Student: The target is an esterase from Actinoplanes toevensis: MVGWSDAGLDDLAFAARHPGAVDRVALVSTPIPDGDPAFDLSEMTAKALLLFGAKEPRTGSRHGTWWQRHLPNARLEMNPAGDHDLLTPMWTRVLSHLAPRCKR

The starting nanobody, numbered sequentially, is: QVQLVESGGGLVQPGGSLRLSCAASGFTFSDYDMYWVRQAPGKGPEWLSHMDPSGNSAKYTDSVKGRFTISRDNAKNTLYLQMNSLKPDDTAVYYCVALRFGYIIIAYWGQGTQVTVSS

Computed backbone of the complex, before any changes:
């Protein structure tokens, strides 16, 4: 059964309220919310990396496209071999996305 | 308010040692995976080391294995990096990073502390 707690939505609400502190988030096999979120998802303007596995039986491509459609600044990456443990093989990709944007 | 504050950086000669600290507040430190990341001039960030929330598992990138040791004290909400056998290539700003894994992942970053290794 795929589900998730209010804590995950609270983290996303925090990101929406603090764009200066949180400009990047990652969603990994994240289910569509069970009910209406307590905040407007369009307010979460941080760059979102959406990682979903094509072989994931519960939170596959339909869930990924739902998030992409509802978040204003999201990039969906479907892993054709990805299953329930998508984070382990994609670890470097996730960290690279979350790193600070600055350099010279 | 979430805050991570690094300290202990400075100027040191090659072969020397430094100990970095990262004081955390505003979140439940013992729930977070902790990382040290450095960024040298003109380079992208390099993820050096990781320690799990309990402090029982540590991982290192090849360039620092055997020279650097990550540790944490959950009672004091503090992360450490012991750096030995320092080389000029270790010159960088060093950042403390906190992550909590789940369906949604956010990284919190400190301001950084400068480490300069020069003869």
């Amino acid at each position: 059964m795929v589900g998730w707690s209010d804590a995950g939505l609270d983290d996303l609400a925090f990101a929406a309220r603090h764009p200066g502190a949180v400009d990047r988030v990652a969603l990994v096999s994240t289910p569509i919310p069970d009910g209406d979120p307590a905040f407007d998802l369009s307010e979460m303007t941080a760059k979102a990396l959406l990682l979903f596995g094509a072989k994931e039986p519960r939170t596959g491509s339909r869930h990924g496209t739902w998030w992409q459609r509802h978040l204003p600044n999201a990039r969906l990456e479907m892993n054709p071999a990805g299953d329930h443990d998508l984070l382990t093989p994609m670890w470097t990709r996730v960290l690279s996305h979350l790193a600070p944007r600055c350099k010279r | 308010q979430v805050q991570l504050v690094e300290s202990g950086g400075g100027l040191v000669q090659p072969g020397g040692s430094l100990r970095l600290s990262c004081a955390a507040s505003g979140f439940t430190f013992s729930d977070y995976d902790m990382y040290w990341v450095r960024q040298a001039p003109g380079k992208g960030p390099e993820w050096l080391s990781h320690m799990d929330p309990s402090g029982n598992s540590a991982k290192y990138t090849d360039s620092v294995k055997g020279r650097f040791t990550i540790s944490r004290d959950n009672a004091k909400n503090t992360l450490y990096l012991q750096m030995n056998s320092l080389k000029p290539d270790d010159t960088a700003v060093y950042y403390c990073v906190a992550l909590r894994f789940g369906y949604i992942i956010i990284a919190y970053w400190g301001q950084g502390t400068q480490v300069t290794v020069s003869s």

Tutor: All structures and binding effects here are computed estimates, untested by experiment.

Student: Tyr103, in the binder's CDR3, touches the target's Trp4, Ser29, Thr30 and Pro31, with backbone hydrogen bonds to Val28 and Thr30. Is it correct that Y103W is predicted to outperform the parent sequence?

Tutor: No, they are on par, so the parent stays. Tryptophan keeps Trp4, Pro31 and the Thr30 bond, and gains a hydrogen bond to the target's Gly3 while losing the one to Val28. The trade seems to even out.

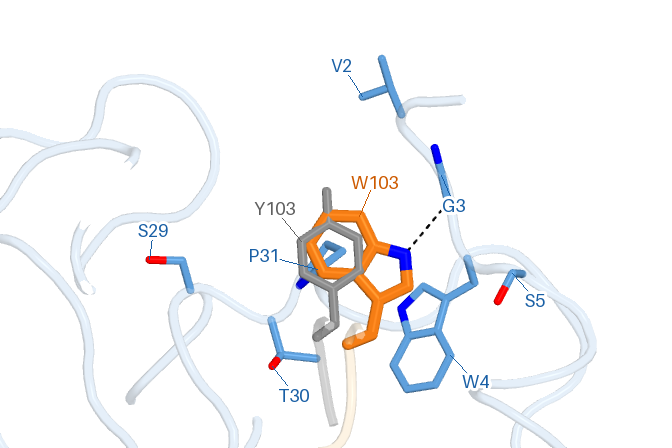
Y103W near the target's Gly3, Trp4, Thr30 and Pro31, with the old side chain gray, the new one orange and target residues blue. Dashes in these pictures mark polar contacts in a single prediction; a bond that most other predictions lack is treated as absent in the text.

Student: The binder's Ile104 rests against the target's Trp4, Gly8, Leu12, Leu27 and Thr30. Is predicted binding preserved, improved or reduced by I104F?

Tutor: Reduced. The mutant has no reliable modeled placement, so its contacts are unknown. A rigid ring may be too bulky for this hydrophobic site.

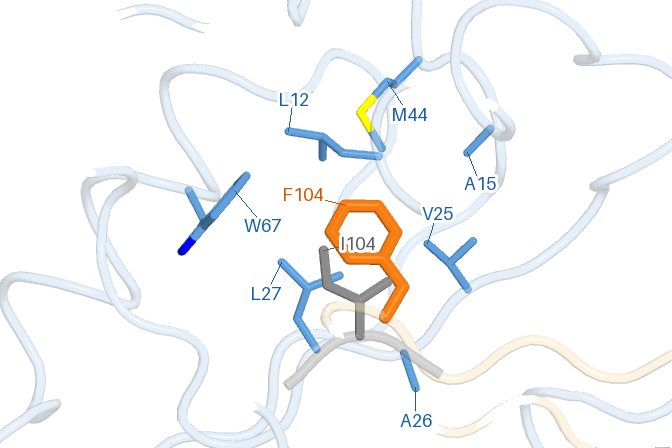
I104F with the target's Leu12, Val25 and Leu27.

Student: True or false: with Y103M, replacing the ring beside the target's Trp4 and Pro31, predicted binding falls.

Tutor: False, it holds about level. Methionine still touches both residues and keeps the backbone bond to Thr30, suggesting the ring is dispensable.

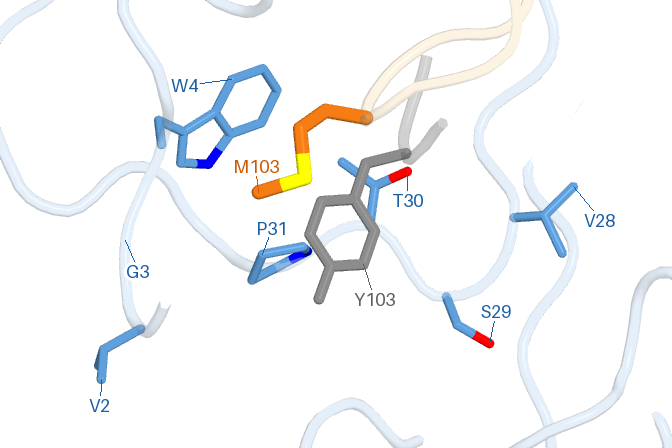
Y103M with the target's Trp4, Thr30 and Pro31.

Student: The binder's Ile105 pairs its backbone with Ala26, in a target strand, and touches Leu98. Is I105Y a predicted gain in affinity?

Tutor: No, a loss. The complex is too uncertain to read contacts from, though tyrosine might be too large to sit beside that strand.

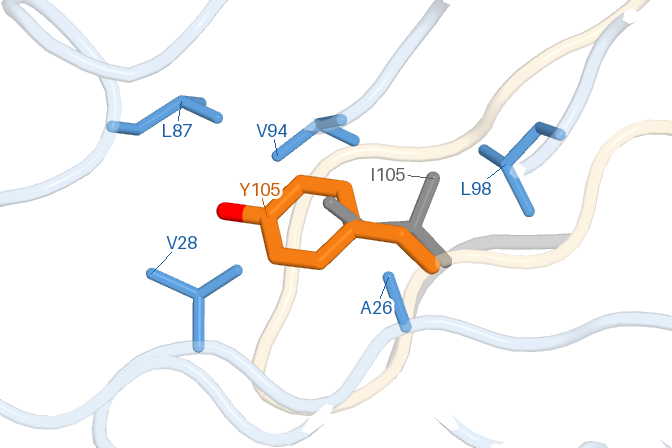
I105Y with the target's Ala26, Val28 and Leu98.

Student: What's the predicted outcome of I104Q, replacing the isoleucine against the target's Leu12 and Leu27?

Tutor: A reduction, again without a trustworthy structure. An amide among those leucines would probably give up water without finding hydrogen-bond partners.

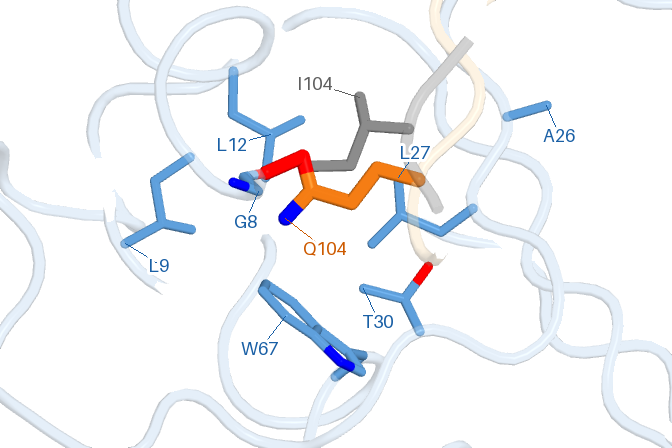
I104Q with the target's Gly8, Leu12 and Leu27.

Student: The binder's Phe101 lies against the target's Leu87 and Trp91. Is the F101I mutant predicted to bind more tightly?

Tutor: Yes, and it becomes the parent sequence. Isoleucine keeps only Trp91, but the binder's Leu99 now reaches Trp91 too, and its framework residues Pro45 and Trp47 meet the target's Ala99. A smaller side chain may let the surrounding surfaces settle together.

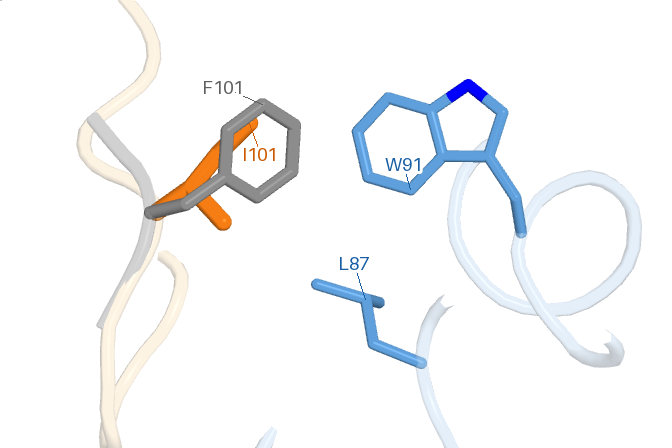
F101I with the target's Leu87 and Trp91.

Student: In this parent, the binder's Ile104 touches the target's Trp4, Gly8, Leu12 and Leu27. Is it correct that I104L is expected to outperform it?

Tutor: Correct, and it is carried forward. Leucine gives up Gly8 and reaches the target's Val25, while the binder's Gln39 gains a hydrogen bond to the backbone of the target's Lys103. Leucine is as hydrophobic as isoleucine but branches farther out, which probably fits better without phenylalanine's bulk or glutamine's polarity.

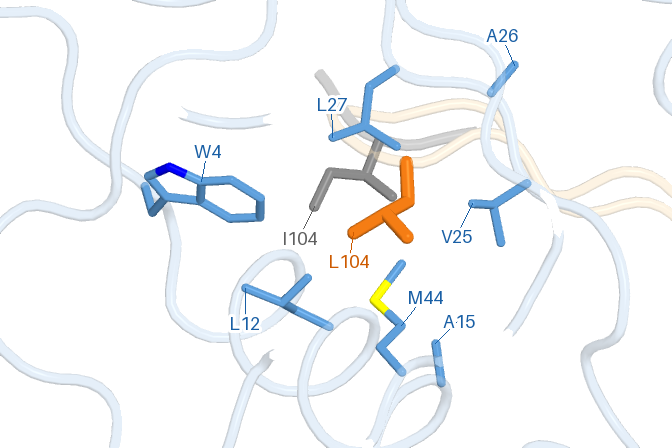
I104L with the target's Trp4, Leu12, Val25 and Leu27.

Student: The binder's Ile106 now touches only the target's Val22. Does I106Y preserve, improve or reduce predicted binding?

Tutor: It improves it, giving a new parent. Tyrosine spans the target's Asp11, Val22 and Val25, and the binder's Leu104 trades Trp4 for Met44 on the target. A broad ring with a polar tip plausibly suits this partly greasy, partly charged surface.

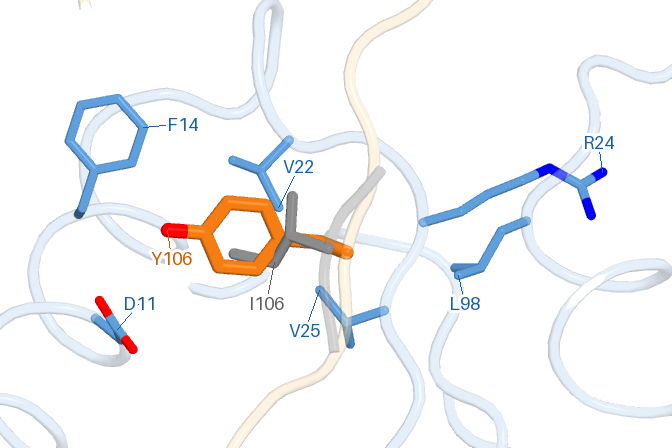
I106Y with the target's Asp11, Val22 and Val25.

Student: The binder's Arg100 lies against the target's Asp11 and forms a salt bridge with it. True or false: R100K weakens predicted binding.

Tutor: False, it is about as good, and arginine stays. Lysine keeps the salt bridge, so the charge seems to matter more than the group carrying it.

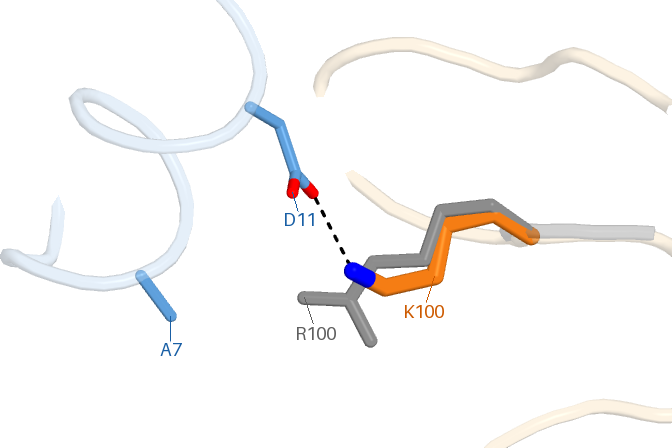
R100K with the target's Ala7 and Asp11.

Student: The binder's Leu99 touches the target's Trp91. Is L99I expected to gain affinity?

Tutor: Yes, and the parent sequence takes it on. Isoleucine holds Trp91 and adds the target's Leu98, so its shape probably fits this hydrophobic helix face more fully.

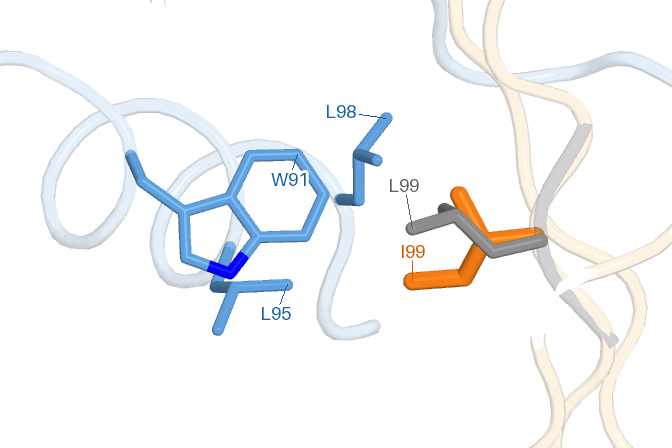
L99I with the target's Trp91, Leu95 and Leu98.

Student: The binder's Ile105 now touches the target's Ala26 and Leu87, still pairing backbones with Ala26. What's the predicted outcome of I105L?

Tutor: A large reduction. Leucine keeps those contacts and even adds Trp91, but the binder's Tyr103 loses a hydrogen bond to the target's Gly3, and its Leu104 loses the target's Met44. Isoleucine branches next to the backbone, which favors an extended strand, so it may hold this stretch in shape.

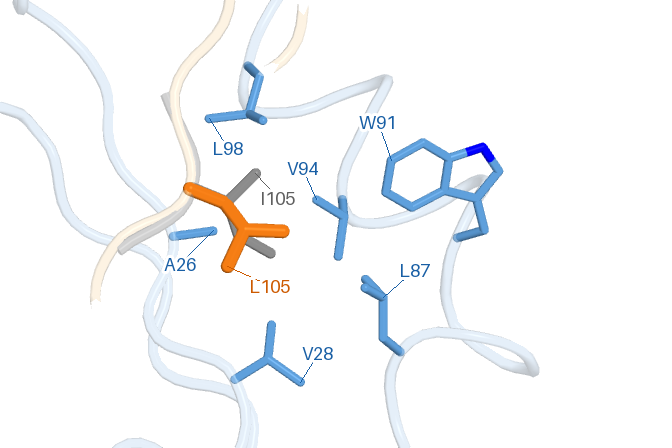
I105L with the target's Ala26, Leu87 and Trp91.

Student: The binder's Tyr106 covers the target's Asp11, Val22 and Val25. Is the reversion Y106I predicted to bind more tightly?

Tutor: No, more weakly. Isoleucine reaches only Val22, supporting the idea that the ring's wider coverage helps.

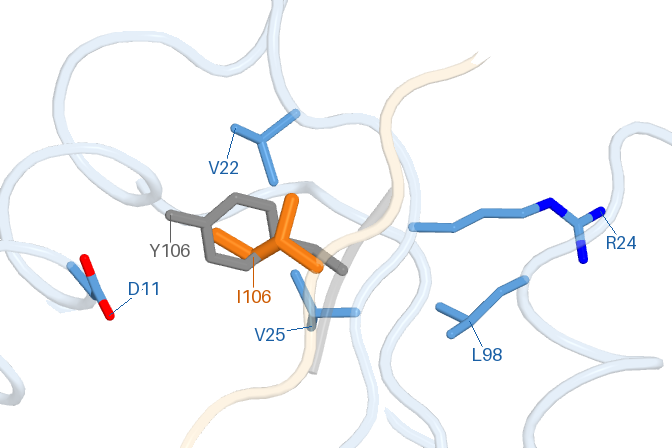
Y106I with the target's Asp11, Val22 and Val25.

Student: Is it correct that I105Q, replacing the isoleucine against the target's Ala26 and Leu87, is predicted to beat the parent?

Tutor: No, it falls far short. The backbone bond survives, but the side chain no longer nestles against either residue. Glutamine lacks both the hydrophobicity and the early branch, and probably both count.

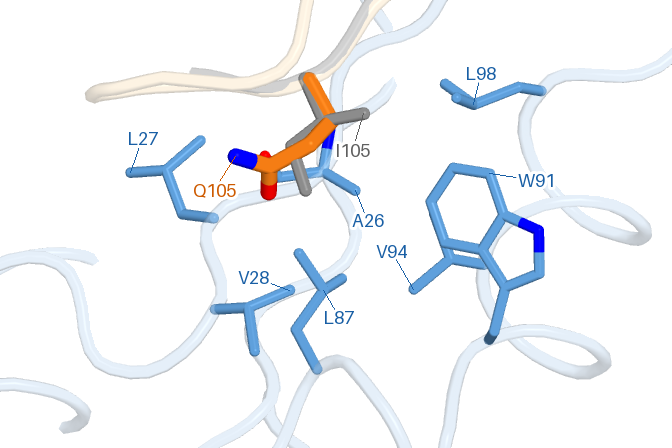
I105Q with the target's Ala26 and Leu87.

Student: And I105Y on the current parent, where isoleucine has those same contacts: is predicted binding preserved, improved or reduced?

Tutor: Greatly reduced. Tyrosine keeps them and adds the target's Val28 and Trp91, while the binder's Tyr106 loses the target's Val25. Contacts alone don't explain so large a drop, though tyrosine also lacks the early branch.

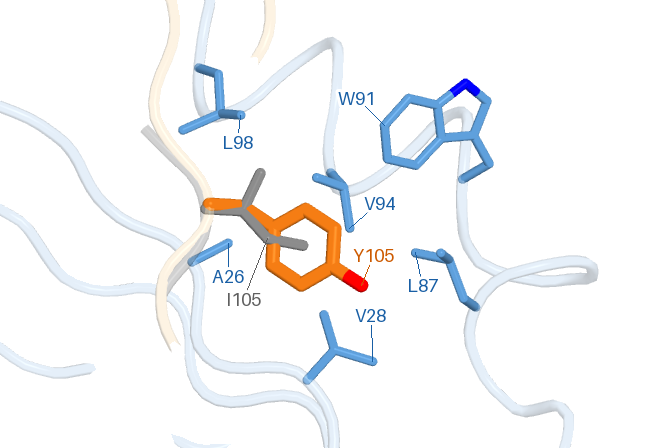
I105Y with the target's Ala26, Val28, Leu87 and Trp91.

Student: The binder's Tyr108 rests on the target's Ala21. True or false: Y108N lowers predicted binding.

Tutor: True. Asparagine only grazes Ala21 and Val22, and is probably too short and polar to cover this nonpolar loop.

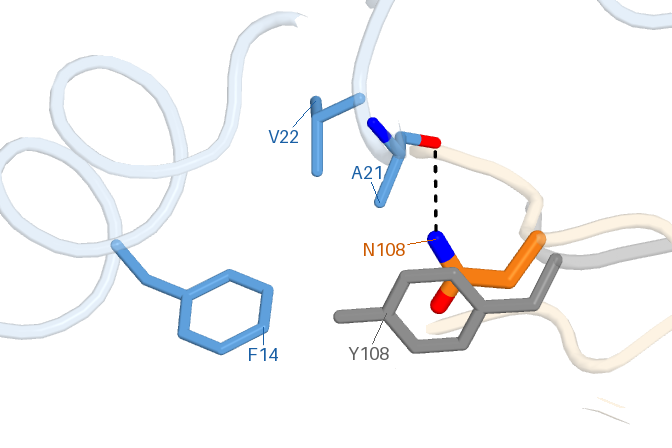
Y108N with the target's Phe14, Ala21 and Val22.

Student: The binder's Tyr103 now touches the target's Trp4, Gly8, Thr30 and Pro31, with hydrogen bonds to Gly3 and Thr30. Is Y103P a predicted affinity gain?

Tutor: No, it is essentially unchanged, so tyrosine stays. Proline keeps Trp4, Gly8 and the backbone bond to Thr30. Tryptophan and methionine keep that bond too, suggesting the main chain matters more here than the side chain.

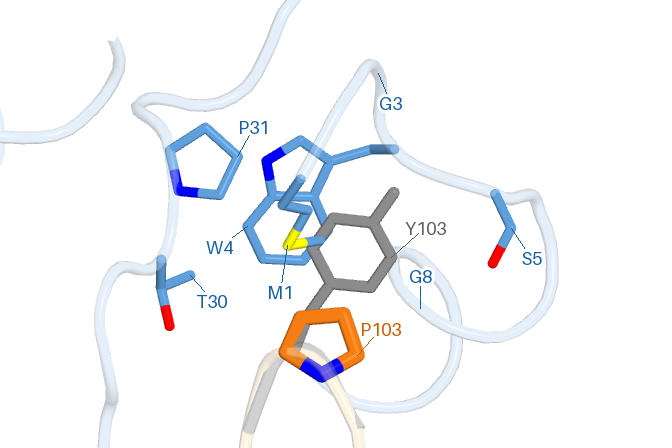
Y103P with the target's Trp4, Gly8 and Thr30.

Student: What's the predicted outcome of R100N, replacing the arginine salt-bridged to the target's Asp11?

Tutor: A reduction. Asparagine still hydrogen-bonds to Asp11, but a neutral partner apparently can't replace the charge that arginine or lysine supplies.

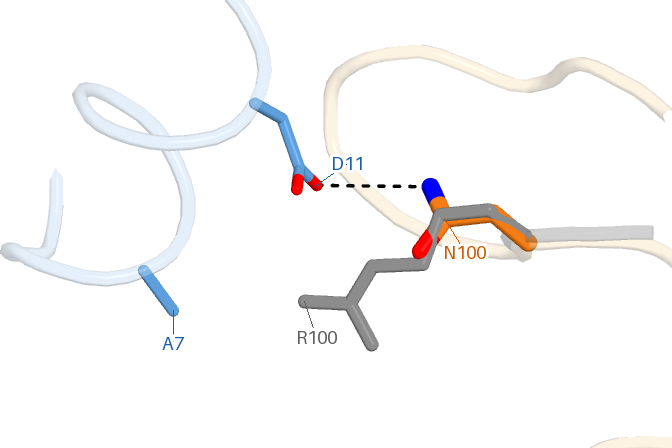
R100N with the target's Ala7 and Asp11.

Student: Which design comes out best overall?

Tutor: The L99I/F101I/I104L/I106Y mutant, which has a confidently modeled interface and is predicted to bind far better than the start: QVQLVESGGGLVQPGGSLRLSCAASGFTFSDYDMYWVRQAPGKGPEWLSHMDPSGNSAKYTDSVKGRFTISRDNAKNTLYLQMNSLKPDDTAVYYCVAIRIGYLIYAYWGQGTQVTVSS

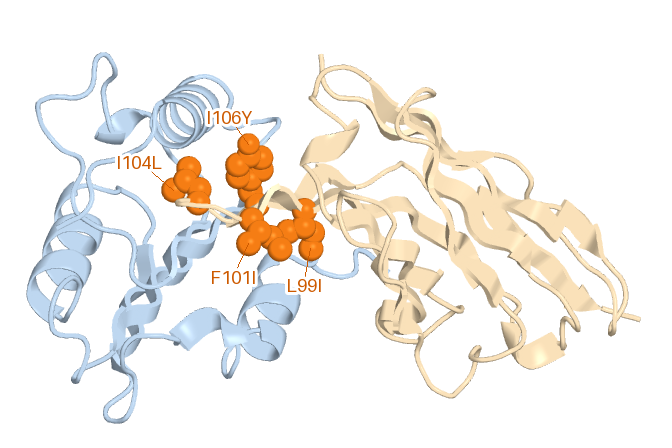
The whole final complex, with the target pale blue, the binder pale orange and side chains differing from the start as orange spheres.

Student: So what does this target want from a binder?

Tutor: The predictions favor a largely hydrophobic CDR3 running along the target's strand at Ala26. The binder's position 105 is the most demanding and prefers isoleucine, since leucine, glutamine and tyrosine all cost heavily. Position 104 favors leucine against the target's Leu12, Val25 and Leu27, and isoleucines at 99 and 101 suit the target's Trp91.

Around that core, they favor a positive charge at binder position 100 for the target's Asp11, and tyrosines at 106 and 108 to cover the surface near the target's Val22 and Ala21. Position 103 tolerates quite different side chains, all retaining the backbone bond to the target's Thr30. Avoid amides at 100, 104, 105 and 108, avoid aromatic rings at 104 and 105, and don't assume that extra contacts mean tighter predicted binding.